Editing a Three-Helix Minibinder for a DUF982 Domain-Containing Protein

The target is a DUF982 domain-containing protein from Rhizobium, and the binder is a 70-residue minibinder.

Target sequence: MGSVINVGFSLIWETPVVIHKGDFCTRAIDGPREALRYLQRDFGRRSGQLYWSAVYSCMMALRYRSAPELARKYFIIACGSARIDVD

Starting binder sequence: DDEEEFRKKLQEIEKILKSFTDKEPLFDAVIRLFEFLHNFLNSSFFGDDEEIDELMDAIIRIFTEFIILD

The two are predicted to dock like this:
Amino acid sequence: MGSVINVGFSLIWETPVVIHKGDFCTRAIDGPREALRYLQRDFGRRSGQLYWSAVYSCMMALRYRSAPELARKYFIIACGSARIDVD
Amino acid sequence: DDEEEFRKKLQEIEKILKSFTDKEPLFDAVIRLFEFLHNFLNSSFFGDDEEIDELMDAIIRIFTEFIILD
Repeated sequence: MGSVINVGFSLIWETPVVIHKGDFCTRAIDGPREALRYLQRDFGRRSGQLYWSAVYSCMMALRYRSAPELARKYFIIACGSARIDVD
Repeated sequence: DDEEEFRKKLQEIEKILKSFTDKEPLFDAVIRLFEFLHNFLNSSFFGDDEEIDELMDAIIRIFTEFIILD
């Protein structure tokens, strides 16, 4: 009998992506789980091919525990396409 | 037409997804559904459809319910 656990929920990036939204809003996204939450909850425009590619790559990283740095790359690209300032 | 058939298939899939009790098969089914929708969004027909974007967003919310937050 198998169980569904450990789909990469604790997977983190080597370097967080730091989001700067205005002078007062700074947020560190430390991995695909938090990136997906940001994309779902705080990313104003939830549409477009680059946005959904970031979502997909984060889901794949969480499911298969592979290529988390690729998901980071796509997340940064999606932020840039939405003119979100990141480091 | 292709859009109406697509929507009917999505409704059937959503019903099936809601019937799952095991998280691993549901998790895989959600990813496959998302991949299916993502492929349709790469076509000019579905690229700007607001209803499809809302469905994709709903699928993300189902997916995130399986992410342990604490």

Nothing described here was made or tested in a laboratory; the structures and the effects on binding are all computed predictions.

1. The first variant changed the starting design, which was the best design so far, by one edit: M to H at position 56, in the binder's third helix. The model of the starting design was too uncertain to say what M56 touched. The variant came out behind in the prediction, so M56 stayed. The new model was no clearer, so no contact explains the result. One possibility is that H, being more polar, suited the spot less than the oily M.

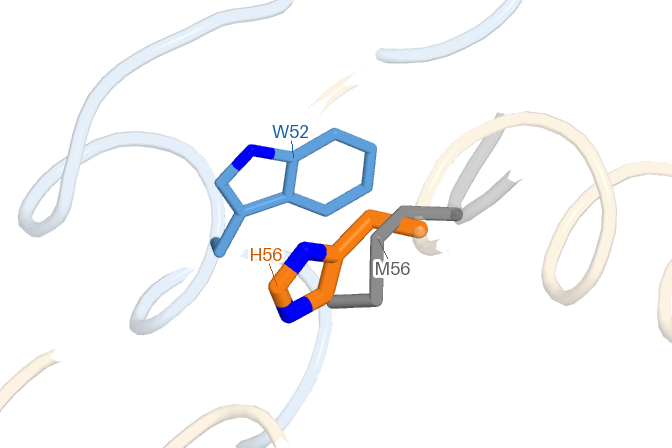
Close-up of M to H at position 56, with the old side chain in gray, the new one in orange and the target's W52 in blue. In every panel, a dashed line is a polar contact in that particular model; some don't hold up in repeat predictions, and the text doesn't count them.

2. The same position was edited again, this time M to W at position 56. This swapped a flexible oily side chain for a large, rigid aromatic one, and the contacts of M56 were still unknown. Once more the prediction put the variant behind, and M56 was kept. H56 and W56 have little in common except a ring, and W may simply have been too bulky. Without a dependable model, that remains a guess.

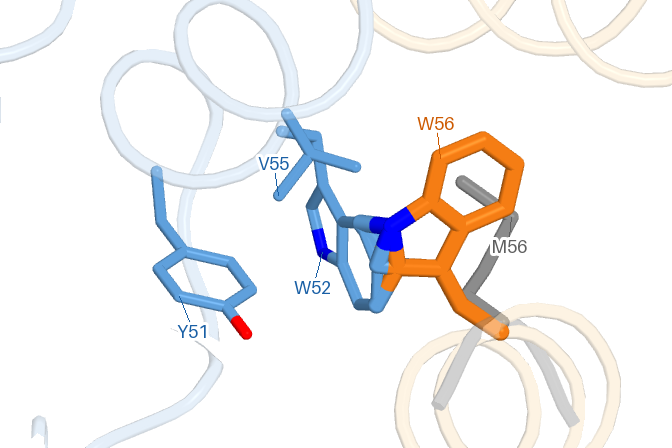
Close-up of M to W at position 56, with the target's Y51, W52 and V55.

3. Two edits were made together in the third helix: D to F at position 53 and D to L at position 57. Both replaced a negatively charged side chain with an oily one, and neither D had a contact that could be read with confidence. In the prediction this variant came out behind the best design so far, and both D residues were retained. The target is rich in positively charged R, so losing two negative charges may have hurt. The pair cannot show which edit mattered.

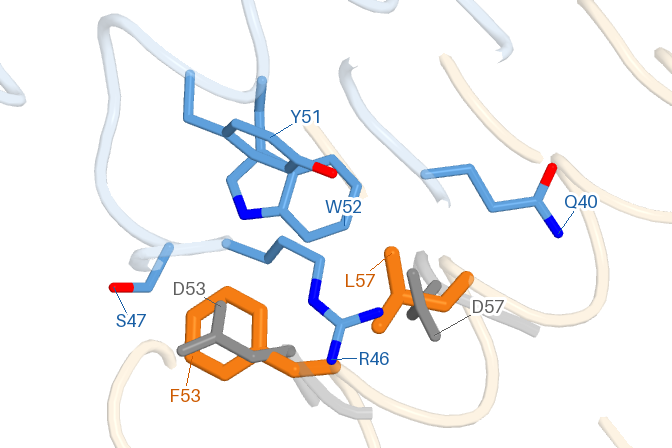
Close-up of D to F at position 53 and D to L at position 57, with the target's Q40, R46, S47, Y51 and W52.

4. The next variant paired F to Y at position 34, in the second helix, with F to W at position 63, in the third. Both edits kept an aromatic ring: Y adds a hydroxyl to it, while W is larger. What F34 and F63 touched was still unclear. The prediction placed the variant behind, and neither edit was carried forward. The new model gave no reliable contacts, and the result could not be assigned to either edit.

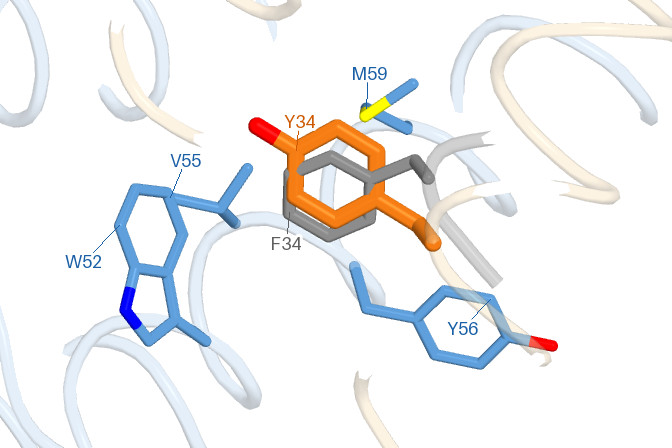
Close-up of F to Y at position 34, with the target's W52, V55, Y56 and M59.

5. Near the end of the third helix, L to E at position 69 exchanged an oily side chain for a negatively charged one. No contact of L69 could be stated with confidence. The variant came out level with the best design so far in the prediction, and L69 was kept. A negative charge was therefore tolerated here, but the model was too uncertain to show whether E69 had found a partner.

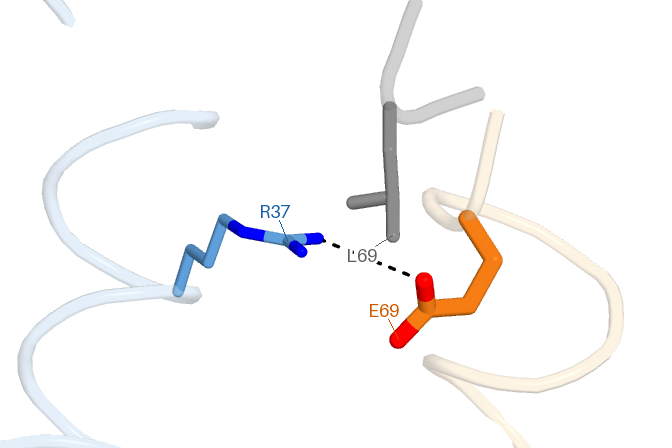
Close-up of L to E at position 69, with the old binder laid onto the new pose and the target's R37 shown.

6. F to Y at position 34 was then tried by itself, with F63 left alone. The contacts of F34 remained unresolved. Even alone, this edit came out behind in the prediction, and F34 stayed. The added hydroxyl is the only chemical difference, so a likely reading is that this polar group was unwelcome in oily surroundings. It also means that F63W was not needed to explain the earlier setback, though its own effect is unknown.

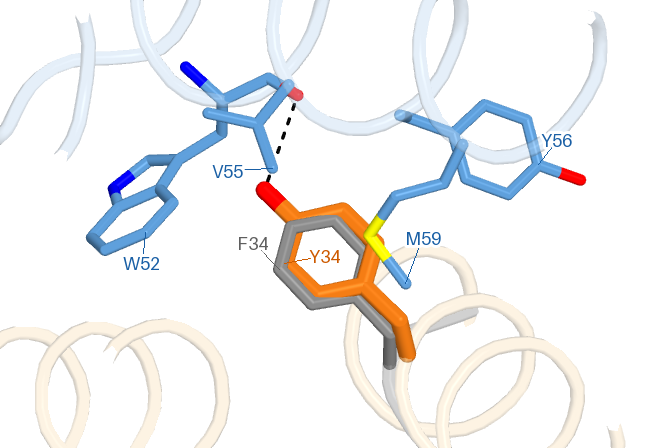
Close-up of F to Y at position 34 as a single edit, with the target's W52, V55, Y56 and M59.

7. D to E at position 53 kept the negative charge in the third helix but lengthened the side chain. Nothing firm was known about what D53 had touched. This variant came out ahead in the prediction and became the best design so far. Its model was also clear enough to read: E53 lay against the target's S47 and W52, and hydrogen-bonded to W52 and to the backbone of G48. The longer reach of E probably helped, although the old contacts are not available for comparison.

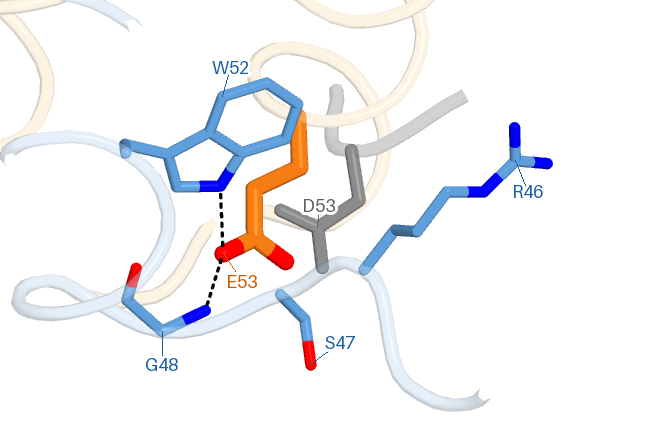
Close-up of D to E at position 53, with the target's R46, S47, G48 and W52.

8. With E53 in place, the following edit was R to S at position 61 in the third helix. R61 made only slight contact with the target's Q40. The prediction showed no real difference, so R61 was retained. S61 did form a hydrogen bond to Q40, but that gain may have been too small to matter, or may have been offset by something the contacts do not show.

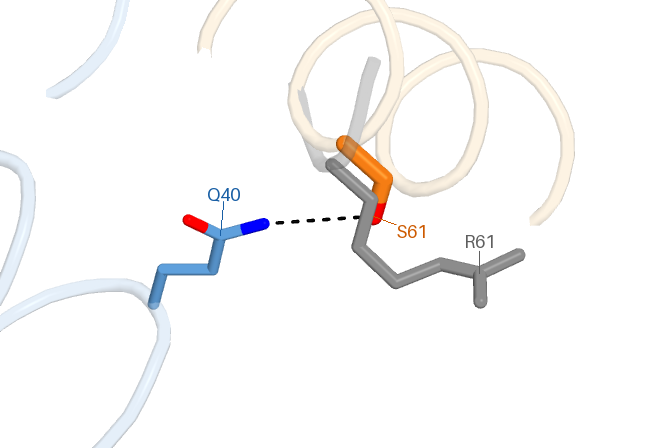
Close-up of R to S at position 61, with the target's Q40.

9. Position 34 returned with F to M, an oily side chain without a ring. F34 could now be seen resting against the target's W52, V55, Y56 and M59. The variant came out even with the best design so far in the prediction, and F34 was kept. M34 touched only W52 and M59, while the binder's I31 gained contact with M59. Unlike Y, M adds no hydroxyl, which fits the idea that this position needs an oily side chain more than it needs a ring.

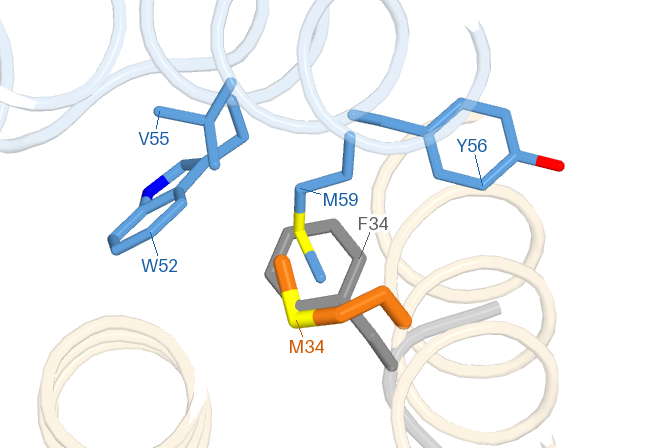
Close-up of F to M at position 34, with the target's W52, V55, Y56 and M59.

10. In the middle of the third helix, I to F at position 60 replaced a branched oily side chain with a larger aromatic one. I60 sat against the target's L36, Q40, V55 and M59. The edit came out ahead in the prediction and was carried forward. F60 kept all those contacts and added L39 and W52, probably because the ring covers more oily surface. Elsewhere, the binder's D28 and I31 gained contact with the target's Y64, while the binder's T64 lost its contact with L36.

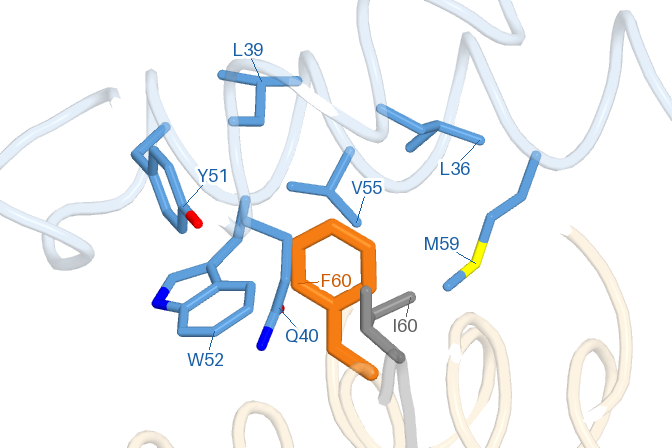
Close-up of I to F at position 60, with the target's L36, L39, Q40, Y51, W52, V55 and M59.

11. D to N at position 28, in the second helix, removed a negative charge while keeping a similar shape. D28 formed a salt bridge with the target's R63 and a hydrogen bond to its Y64. The variant drew level in the prediction but did not pass the best design so far, so D28 remained. N28 kept only a hydrogen bond to R63, and I31 lost Y64. New contacts from F27 to the target's L62 and from I68 to its R33 may have compensated.

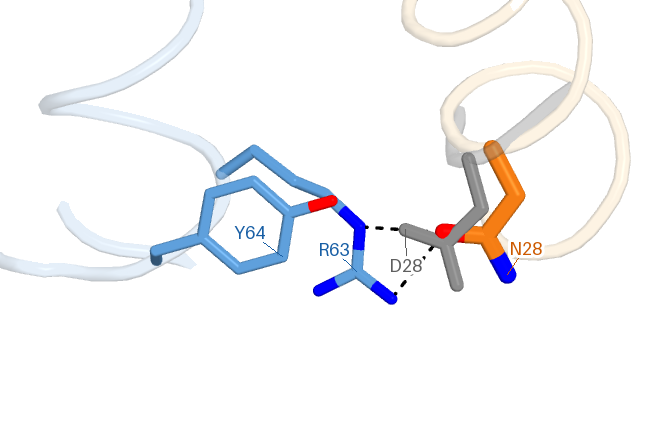
Close-up of D to N at position 28, with the target's R63 and Y64.

12. Two distant edits came together: H to F at position 38, in the second helix, and L to D at position 69, in the third. H38 lay against the target's W52, S53 and Y56 and hydrogen-bonded to S53, whereas L69 only grazed R33, R37 and R41. The pair came out ahead in the prediction, and both edits were carried forward. F38 kept W52 and S53 but lost Y56 and the hydrogen bond. D69 formed salt bridges with R37 and R41, a natural match of opposite charges, but the gain cannot be credited to either edit alone.

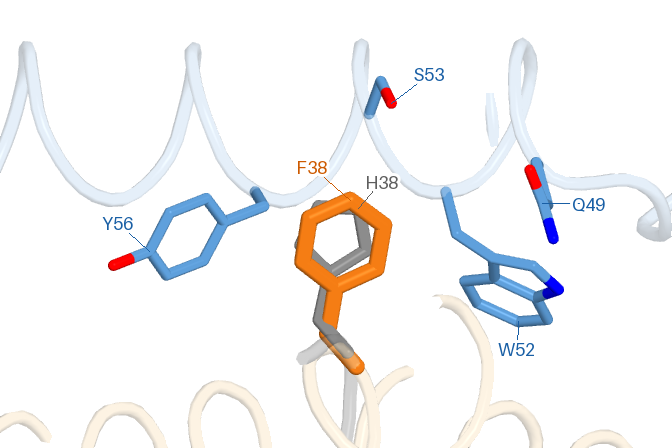
Close-up of H to F at position 38, with the target's Q49, W52, S53 and Y56.

13. The next variant restored the earlier residue in the third helix, F to I at position 60. F60 was touching the target's L36, L39, Q40, W52, V55 and M59. The variant came out behind in the prediction, and F60 was kept. I60 held on to only Q40 and V55, and the binder's D57 also lost its contact with W52. The smaller side chain probably left too much of the target's oily surface uncovered.

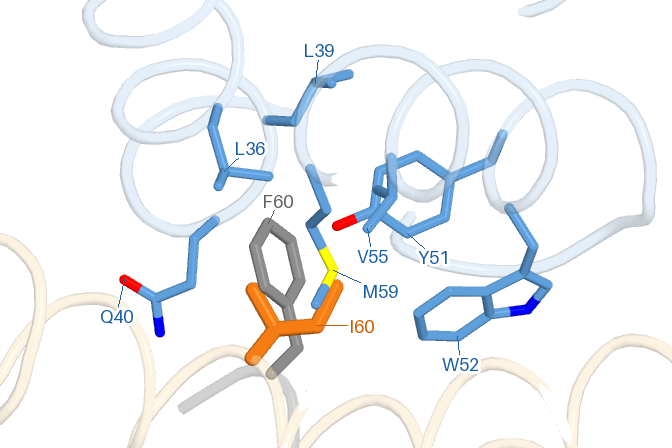
Close-up of F to I at position 60, with the target's L36, L39, Q40, Y51, W52, V55 and M59.

14. S to R at position 43, at the end of the second helix, was combined with R to Q at position 61 in the third. S43 had no lasting contact with the target, and R61 brushed Q40 only lightly. The prediction found nothing to separate this variant from the best design so far, and neither edit was adopted. R43 still found no partner and Q61 touched Q40 as lightly as before, which fits the flat result. The binder's D57 gained contact with R46.

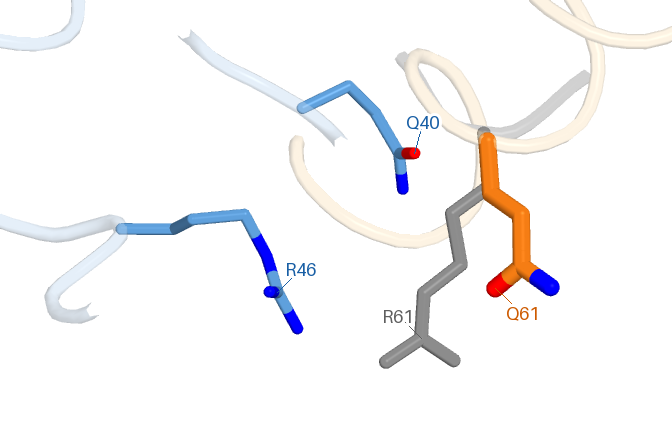
Close-up of R to Q at position 61, with the target's Q40 and R46.

15. N to H at position 39 altered a residue of the second helix that had no lasting contact with the target. Here too the prediction came out unchanged, and N39 stayed. H39 made no steady contact either. The binder's L41 did gain contact with W52, but without a visible benefit.

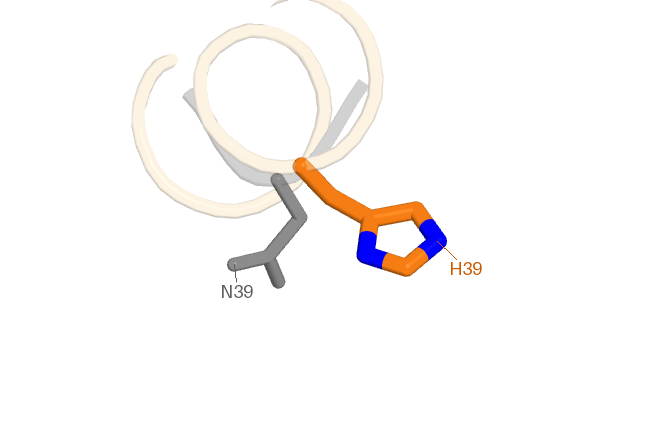
Close-up of N to H at position 39, where no target residue is close enough to be drawn.

16. R to I at position 32, also in the second helix, replaced a positive charge with an oily side chain. R32 had no lasting contact with the target. The variant came out ahead in the prediction, and I32 was carried forward. I32 made no steady contact either, so the contacts do not explain the gain. Removing a positive charge from a binder that faces an R-rich target may have helped.

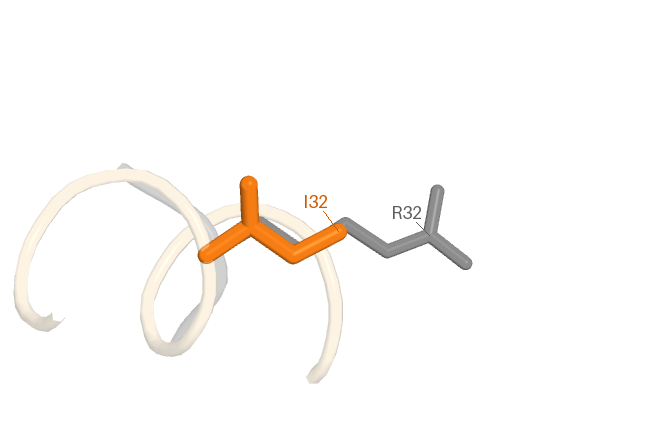
Close-up of R to I at position 32, where no target residue is close enough to be drawn.

17. V to A at position 30 trimmed an oily side chain in the second helix. V30 rested against the target's M59. This variant came out far behind in the prediction, and V30 was kept. A30 was left without steady contact, probably because it is too small. I31 also lost M60, and the binder's F63 lost L36. New contacts to Y56 from F34 and E35 did not make up for this.

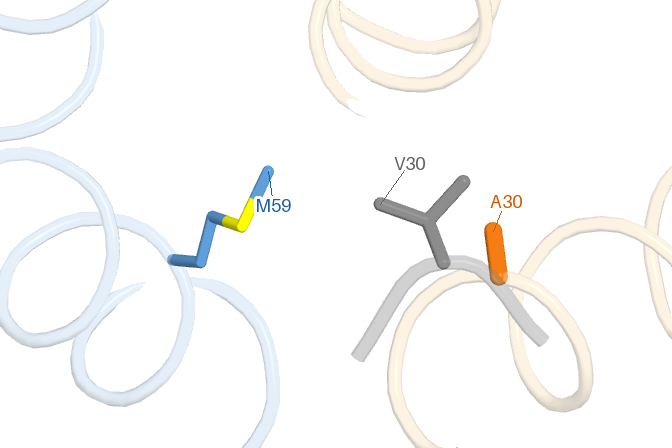
Close-up of V to A at position 30, with the target's M59.

18. E to A at position 3, in the first helix, was joined with R to Q at position 61. E3 had no lasting contact with the target, and R61 still touched Q40 only lightly. The pair came out behind in the prediction, and both original residues were retained. Neither position's contacts changed in kind, so they do not explain the loss. R61Q had been part of an even result before, which points suspicion at E3A without proving it.

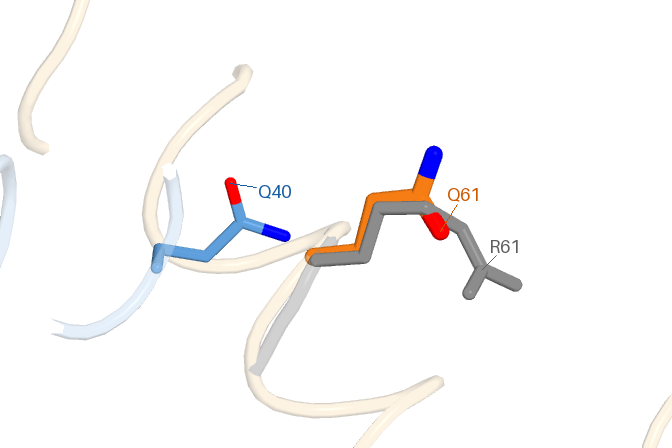
Close-up of R to Q at position 61, tried with E to A at position 3, with the target's Q40.

19. F to G at position 38, in the second helix, was paired with T to I at position 64, in the third. F38 lay against the target's W52 and S53, and the binder's T64 against Q40. The variant came out ahead in the prediction, and both edits were carried forward. G38 has no side chain and lost its contacts, while I64 kept Q40 and added L36. F34 also gained Y56. The oilier I64 is the more plausible source of the gain, but the two edits were not separated.

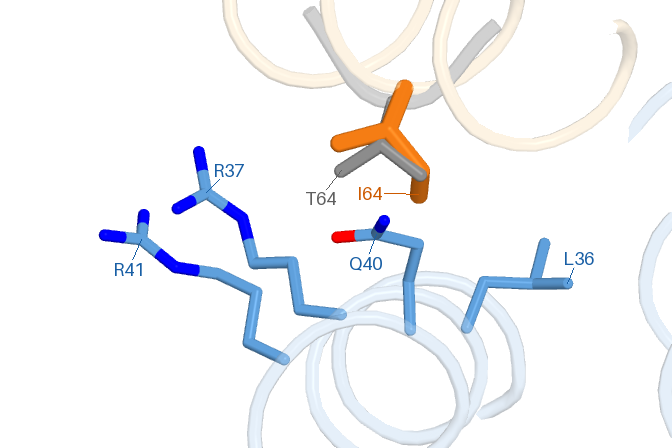
Close-up of T to I at position 64, with the target's L36, R37, Q40 and R41.

That last variant was the best overall, and it came out far ahead of the starting design in the prediction. It carries I32, G38, E53, F60, I64 and D69.

Final binder sequence: DDEEEFRKKLQEIEKILKSFTDKEPLFDAVIILFEFLGNFLNSSFFGDDEEIEELMDAIFRIFIEFIIDD

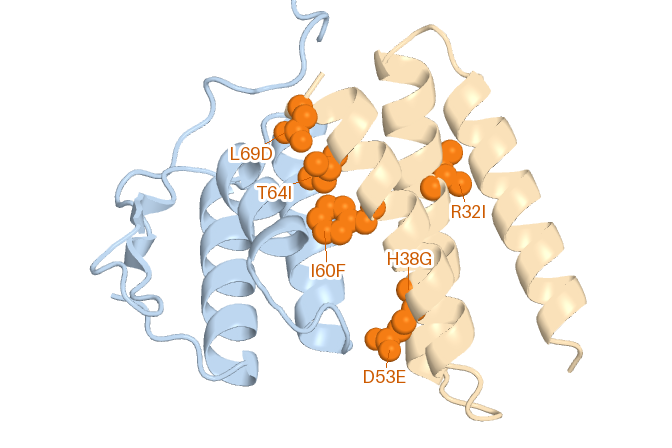
The whole final complex, with the target in pale blue, the binder in pale orange and the side chains that differ from the start as orange spheres.

What this target wants from a binder

The predictions favor an oily core along the binder's second and third helices, set against the target's L36, W52, V55 and M59. Position 60 gives the clearest lesson: F was preferred to I when it was introduced and again when it was reversed. Position 34 accepted F or M but not Y, so it should stay oily and free of a hydroxyl. V30 should not be cut down to A. M56, which touches W52 in the final model, was preferred to both H and W. I64 looks useful against L36, though it was only tested alongside F38G.

Around this core, the predictions favor negative charges facing the target's R residues and polar groups. E53 was better than the shorter D. D57 forms a salt bridge with R46 in the final model, but was only replaced together with D53. D69 pairs with R37 and R41, yet it arrived with H38F, and E at that position had earlier made no difference. D28 pairs with R63, although N did equally well.

Some positions mattered less, or remain unclear. S at 61 and H at 39 changed nothing, nor did R at 43 when paired with Q at 61. Position 38 changed twice within winning pairs, ending as G, so its own preference is unresolved. I32 was favored without touching the target, a reminder that contacts are not the whole story.

The things to avoid, as far as these predictions go, are small side chains where the core needs filling, stray polar groups within it, and the removal of negative charges without a test of each one alone.